Side-chain changes in a minibinder against a YwqK family antitoxin

The target was a flavobacterial antitoxin of the YwqK toxin-antitoxin family, and the sequence used may represent only one domain of it. Its site included a largely hydrophobic helix near the N-terminus, which is followed in the chain by a region of strands and loops.

Target sequence: MYNYNSIHKALAVGIVLAWVMFHFFTREKNDLKYNNGKPIRTGEVVENLNEGQWVWYHPNGAKNIVGNYHKGKREGVWTIYDSLGQIKMKSNYQNNLLNGEQVYFDQNGKVARTLLYKNDQVVGSH

The starting binder was a 90-residue protein with three helices: SDVDVLKAAVANAKAMMDMFIPGLKKMPNPNLNYAKIAMKALRELRQLVKDEIKDADDDDKDELKEMVKILDKLIKGIKKEYDAKKAARQ

In silico complex, binder last:
């Protein structure tokens, strides 16, 4: 007589594979392309969480946003660029919270404003 | 019977993976965790089929051995595309 656990495991495999099919073929977390075929974003997903360097692009292929995730949470410096490749803003994240300086740049590439954050709260400016 | 359940499970897995593998190949930046999850699930199913071979009669043994070959081929196909996509990202 075959083990009931083995039958349940065979059915569970079917459910897992159906779950894979559903999520793999949906557009959720899949990379998208602009109408010109250039990528909207690139990055790795590990255990369903964003991991490592992620890059978003403008339609012309220039970088828009570059930053790092660790286990789905923003970590370190996140940089926003305009479509000409100039830096507009840098933000510091720790554990998905703004923590440290957020720096805004003017059209000449000079620092225009700096905010100091502690866990998403502004605690200073200059 | 238990062999009939395994046969249905393998046929269903093959139908799904015959769609998944070309999808993995075509997508420029697929979520590779789904490939890892699929390979793990297929290896579990392969083990269940292998365990059944021991007690099966001669006709069922041949059918179960063919199921193992099907699962091996699917696992290797996913592994090939996984490795190719991972290498392309470096």
């Amino acid at each position: 007589m075959y083990n009931y656990n083995s039958i349940h495991k065979a059915l569970a495999v079917g459910i897992v594979l159906a779950w894979v099919m559903f999520h793999f073929f949906t557009r959720e977390k899949n990379d998208l392309k602009y109408n010109n075929g250039k990528p909207i974003r690139t990055g790795e997903v590990v255990e369903n969480l964003n991991e490592g360097q992620w890059v978003w692009y403008h339609p012309n292929g220039a970088k828009n946003i570059v930053g790092n995730y660790h286990k789905g949470k923003r970590e370190g410096v996140w940089t926003i660029y305009d479509s000409l490749g100039q830096i507009k803003m840098k933000s510091n994240y720790q554990n998905n919270l703004l923590n440290g300086e957020q720096v805004y740049f003017d059209q000449n590439g000079k620092v225009a404003r700096t905010l100091l954050y502690k866990n998403d709260q502004v605690v200073g400016s200059h | 019977s238990d062999v009939d359940v395994l046969k249905a499970a393998v046929a269903n897995a093959k139908a799904m993976m015959d769609m998944f593998i070309p999808g993995l190949k075509k997508m420029p930046n697929p979520n590779l965790n789904y490939a890892k999850i699929a390979m793990k699930a297929l290896r579990e199913l392969r083990q269940l089929v292998k365990d059944e071979i021991k007690d099966a009669d001669d006709d069922d043994k041949d059918e179960l051995k063919e199921m193992v070959k099907i699962l091996d081929k699917l696992i290797k196909g996913i592994k090939k595309e996984y490795d190719a996509k991972k290498a392309a990202r470096q």

All structures and changes in binding described here were computed from modelled interfaces, and none was measured. In the starting model, the binder's first helix placed Met16, Met17, Met19, Phe20 and Leu24 against the stretch of target helix from Leu17 to Phe24. Its second helix ran alongside, from Tyr34 on target Trp19, Val20, His23 and Phe24 to Leu48 on target Ser6, Lys9 and Ala10. Each design was compared with its parent, the best design up to that point, and all changes refer to binder positions.

M19I, in the first helix, left predicted affinity about the same. The isoleucine kept the methionine's contact with target Met21 and also reached Phe25. Elsewhere, binder Phe20 gained target Met21, while binder Asp2 lost target Tyr2. Either hydrophobic residue seemed adequate here, and the change was not kept.

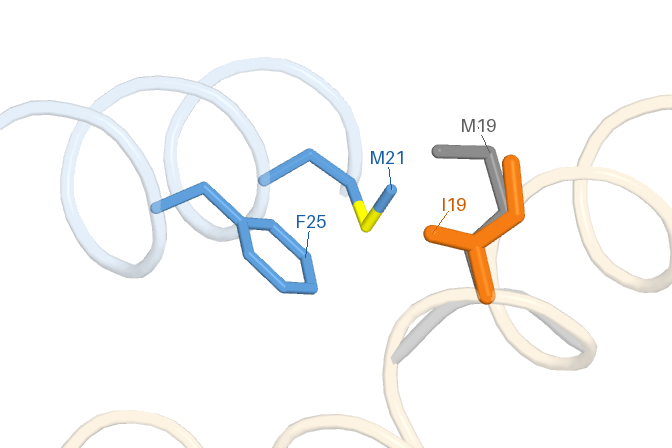
M19I beside target Met21 and Phe25, with the old binder overlaid on the new pose, the old side chain in gray, the new one in orange and target residues in blue. The close-ups each come from a single predicted structure, whose polar contacts are dashed; the text goes by what most predictions agree on, which may be fewer bonds.

A9Q/L45V was predicted to bind worse and gave no reliable pose. In the parent, Ala9 of the first helix had only grazed target Ala10, and Leu45 of the second had rested on target Val13. Glutamine may have crowded the first spot, or the shorter valine may have fallen short at the second, but their effects could not be separated.

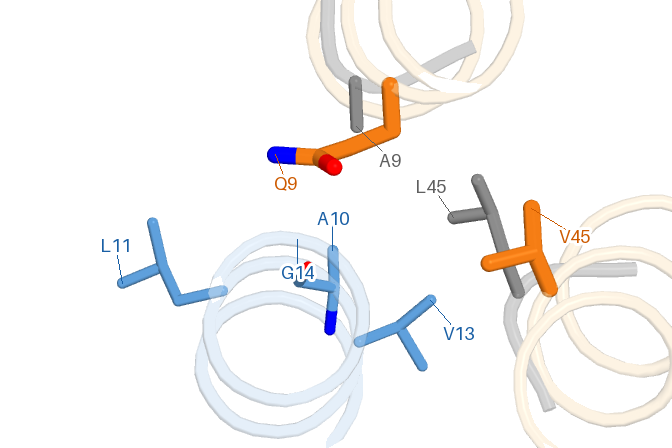
A9Q/L45V with target Ala10, Leu11, Val13 and Gly14.

Computed binding went down with P30I/E44S/L48I, which the model also could not place with confidence. Pro30, in the loop after the first helix, had lain against target Phe24. In the second helix, Glu44 had brushed target Val13, and Leu48 had covered Ser6, Lys9 and Ala10. Loss of the proline's rigidity or a poorer fit of isoleucine could have contributed. The starting design remained the parent.

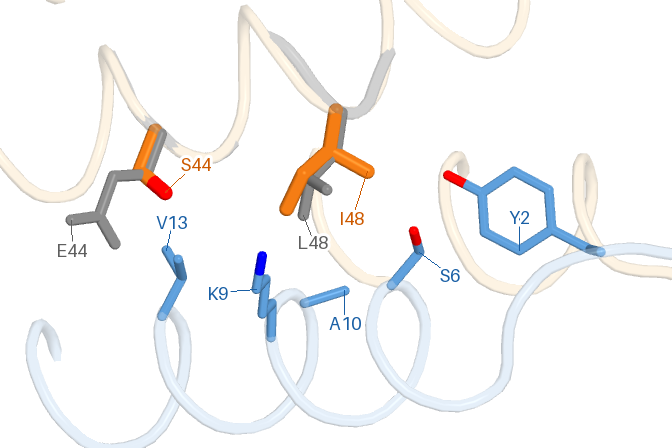
L48I and E44S, overlaid on the parent's pose, with target Tyr2, Ser6, Lys9, Ala10 and Val13.

N29D/E52W came out level in the prediction. Loop residue 29 exchanged a marginal contact with target Thr42 and Gly43 for an equally marginal one with Arg41. In the second helix, where Glu52 had no steady partner, tryptophan lay against target Ser6 and hydrogen bonded to it. Binder Met17 and Leu45 also picked up target Met21 and Ala10, respectively. These additions brought no evident benefit, and neither change was retained.

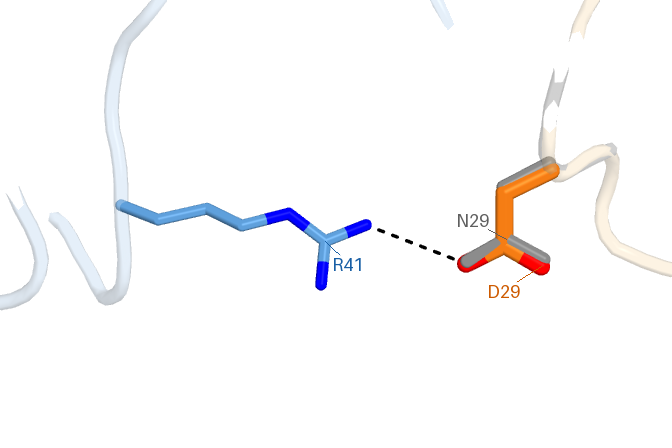
N29D near target Arg41, with the old binder overlaid on the new pose.

M19Y/G23L/N29Y was computed to be unfavorable, and its placement was uncertain. Binder Met19 had contacted target Met21, while Gly23 had scarcely reached Phe24 and Phe25, and Asn29 had skimmed Thr42 and Gly43. Every change added bulk, so crowding was plausible, particularly where glycine had allowed the first helix a close approach.

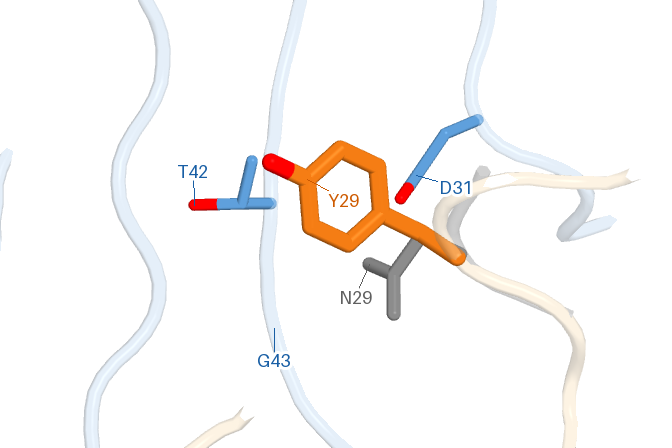
N29Y, overlaid on the parent's pose, with target Asp31, Thr42 and Gly43.

Predicted affinity increased with K26R/A88E. Neither original residue had a steady target contact. Now Arg26, at the end of the first helix, formed a backbone hydrogen bond with target Tyr69, and Glu88 in the third helix lay against target Ile80 and Met89. The pose also shifted: binder Lys25 formed a salt bridge with target Asp120, Pro28 met target Trp56, and Phe20 gained target Met21. The benefit probably came from engaging the strands and loops in addition to the helix, although neither change could be credited alone. This design became the parent.

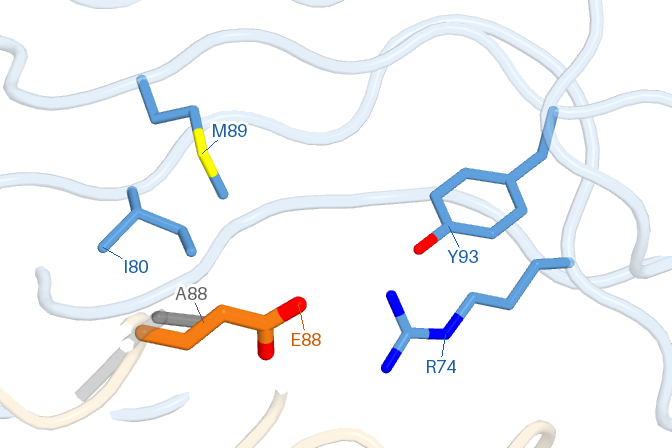
A88E with target Arg74, Ile80, Met89 and Tyr93, with the old binder overlaid on the new pose.

N29L was predicted to bind better and was carried forward. In the shifted pose, Asn29 had touched target Trp56, and leucine reached both Trp56 and Ile65. An aliphatic side chain presumably suited this nonpolar strand surface better than a polar amide did. Binder Lys80 also gained a hydrogen bond to the backbone of target Asp120.

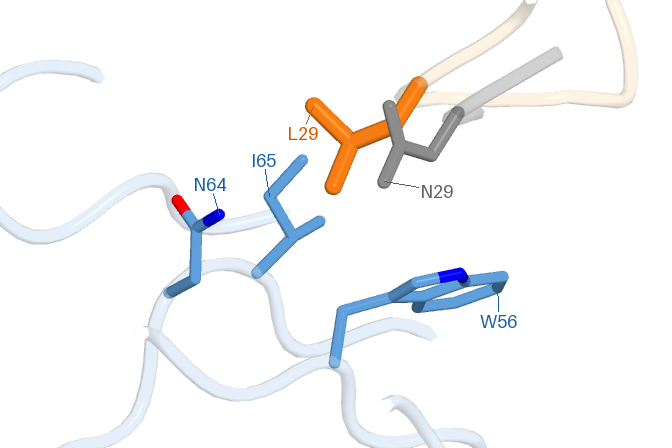
N29L with target Trp56, Asn64 and Ile65.

P28W/L29F, in the same loop, came out behind in the prediction. Tryptophan kept the proline's contacts with target Trp56, Ile65 and Trp78 and added Arg74 and Ile80, while phenylalanine had the same partners as leucine. However, binder Lys80 lost its hydrogen bond to target Asp120, and Glu88 came away from target Ile80 and Met89. The two large rings may have gained local contact by displacing the third helix. Pro28 and Leu29 stayed.

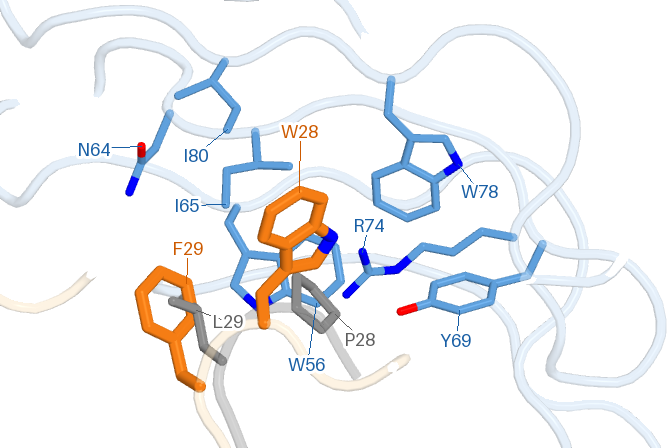
P28W/L29F with target Trp56, Asn64, Ile65, Tyr69, Arg74, Trp78 and Ile80.

With Y34L, computed binding was essentially unchanged. Leucine in the second helix covered target Trp19, Val20, His23 and Phe24 as tyrosine had, although binder Pro30 lost touch with Phe24. The ring and its hydroxyl appeared dispensable, but the parent was not replaced.

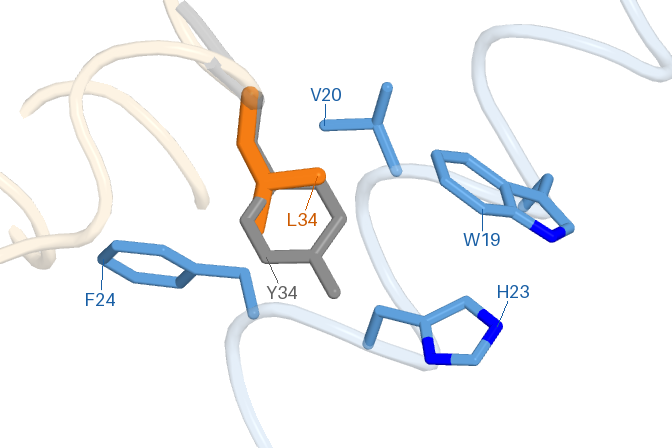
Y34L with target Trp19, Val20, His23 and Phe24.

D51Q made no appreciable difference to the prediction. This second-helix position lacked a steady target contact both before and after, which probably explained why removing its charge mattered little. Binder Lys25 additionally packed against target Asp120, and the change was set aside.

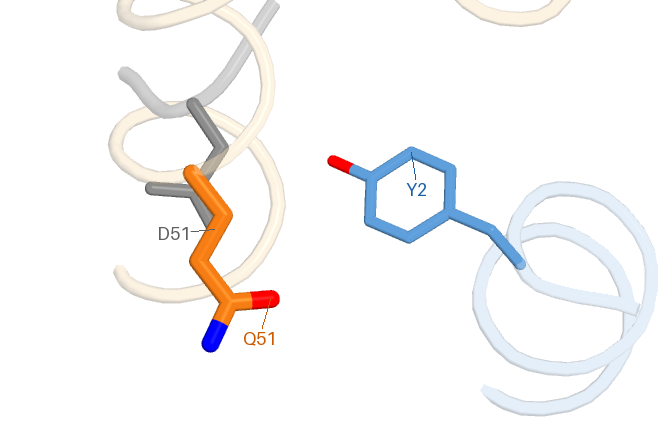
D51Q with target Tyr2.

Predicted affinity held steady with A41M, also in the second helix. Alanine had touched target Leu17, and the longer methionine extended to Val13 and Val16 as well. There was evidently room for it, but the wider contact gave no clear advantage, so Ala41 remained.

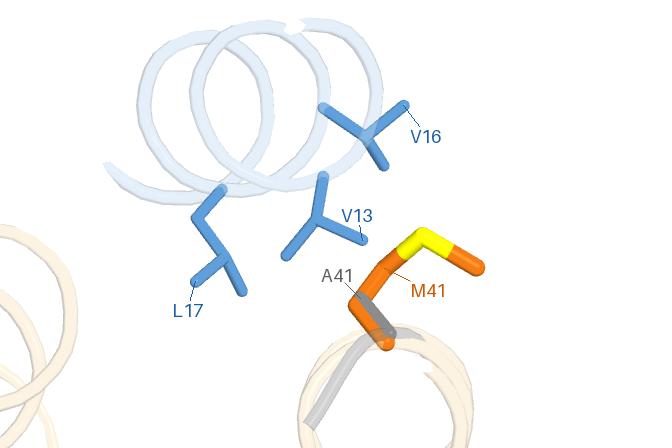
A41M with target Val13, Val16 and Leu17.

E81P was predicted to bind worse. Binder Glu81 had sat near the like charge of target Asp120, and proline had no steady contact. Although that possible repulsion was gone, binder Lys25 lost its salt bridge to Asp120 and its packing against target Asn96 and Leu97. Proline cannot donate a backbone hydrogen bond, and it may have distorted the third helix enough to disturb this part of the interface.

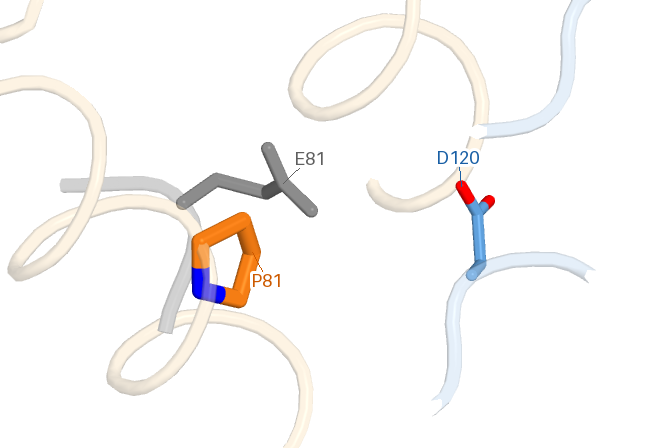
E81P with target Asp120.

Computed binding went down sharply with K25F, and no dependable pose emerged. The lysine, near the end of the first helix, had made a backbone hydrogen bond with target Arg74, lain along Asn96 and Leu97, and paired with Asp120. Phenylalanine offered neither the charge nor the slender, flexible reach. This large effect from a single change suggested that Lys25 anchored the binder to the target's loops.

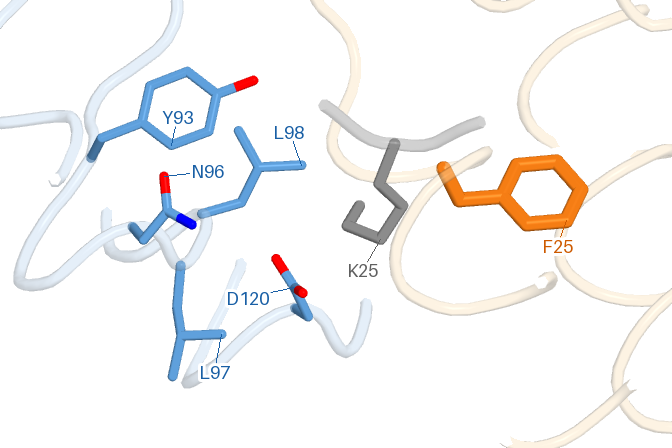
K25F with target Tyr93, Asn96, Leu97, Leu98 and Asp120.

Y34L/L45I/A84K came out ahead in the prediction and became the parent. Leu34 retained the tyrosine's partners, and Ile45 rested on target Val13 as leucine had. In the third helix, where Ala84 had no steady contact, lysine lay against target Leu98 and formed a salt bridge with Asp120. Binder Ile37 gained target Trp19, while binder Lys25, Pro30 and Glu44 lost target Asn96, Phe24 and Val13, respectively. Since Y34L alone had been neutral, the new charge pair was an attractive explanation, but A84K was never separated from L45I.

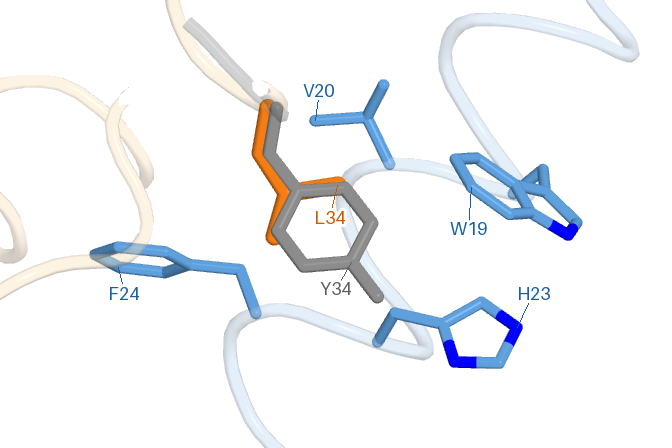
Y34L, from the three-change design, with target Trp19, Val20, His23 and Phe24.

M27D was computed to be favorable and was kept. The loop methionine had packed against target Phe24, whereas aspartate hardly touched it. The contacts did not explain this gain. Aspartate often stabilizes turns, so an effect on the shape of the loop was possible.

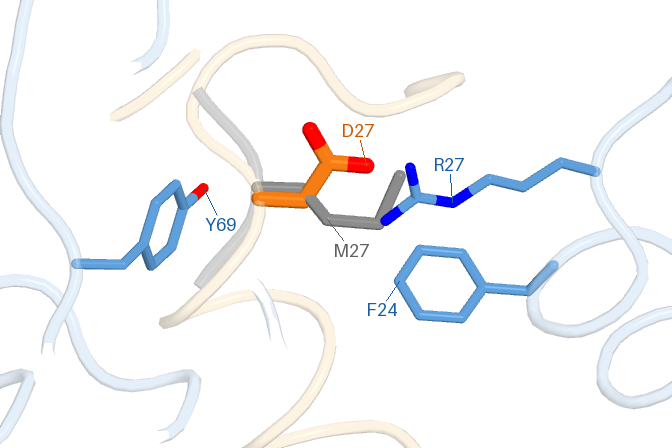
M27D with target Phe24, Arg27 and Tyr69.

Predicted affinity decreased with M16L/R26K/L34F. Leu16 kept target Leu17 and Met21 but lost the methionine's contact with Ala18. Lys26 preserved the backbone hydrogen bond with target Tyr69, and Phe34 had the same partners as leucine. The lost Ala18 contact was a possible cause, but no change was isolated, and the parent stood.

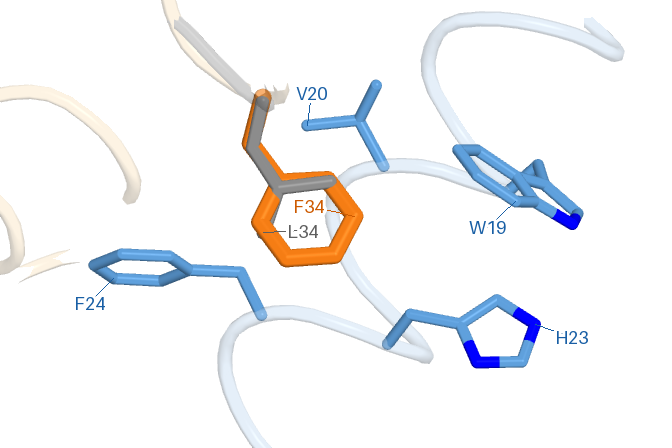
L34F with target Trp19, Val20, His23 and Phe24.

The best design overall therefore carried K26R/M27D/N29L/Y34L/L45I/A84K/A88E. It was predicted to bind far better than the starting design, and its interface was modelled with confidence.

Final sequence: SDVDVLKAAVANAKAMMDMFIPGLKRDPLPNLNLAKIAMKALREIRQLVKDEIKDADDDDKDELKEMVKILDKLIKGIKKEYDKKKAERQ

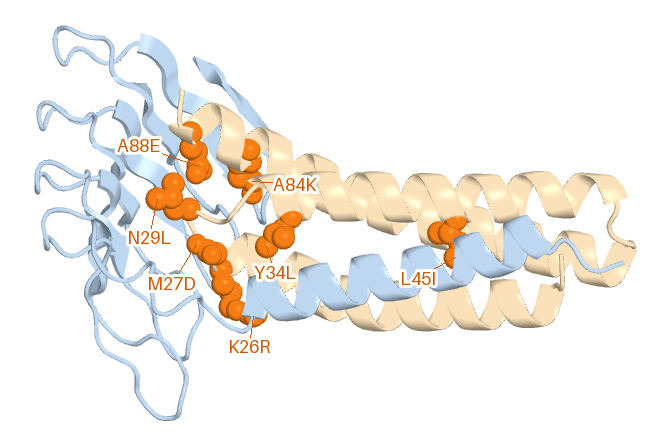
The whole final complex, with the target in pale blue, the binder in pale orange and the side chains that differ from the start as orange spheres.

Overall, the predictions favored a binder that covered the target's hydrophobic helix while also holding its strands and loops. Nonpolar side chains at binder positions 16, 17, 19, 20, 24, 34, 37, 41, 45 and 48 carried the helix contact, with leucine sufficient at 34 and alanine at 41. On the strands, the preferred loop placed Pro28 and Leu29 against target Trp56 and Ile65, with aspartate preceding them at 27. Around target Asp120, the predictions favored positive charge, most clearly binder Lys25, joined in the best design by Lys80 and Lys84. Arg26 and Glu88, supported only as a pair, extended the interface to target Tyr69, Ile80 and Met89.

The predictions argued against phenylalanine at 25, proline at 81 within the third helix, and large aromatic rings at 28 and 29 together. Extra contact at 19, 41 or 52 brought no computed gain, so enlarging the interface was not enough in itself.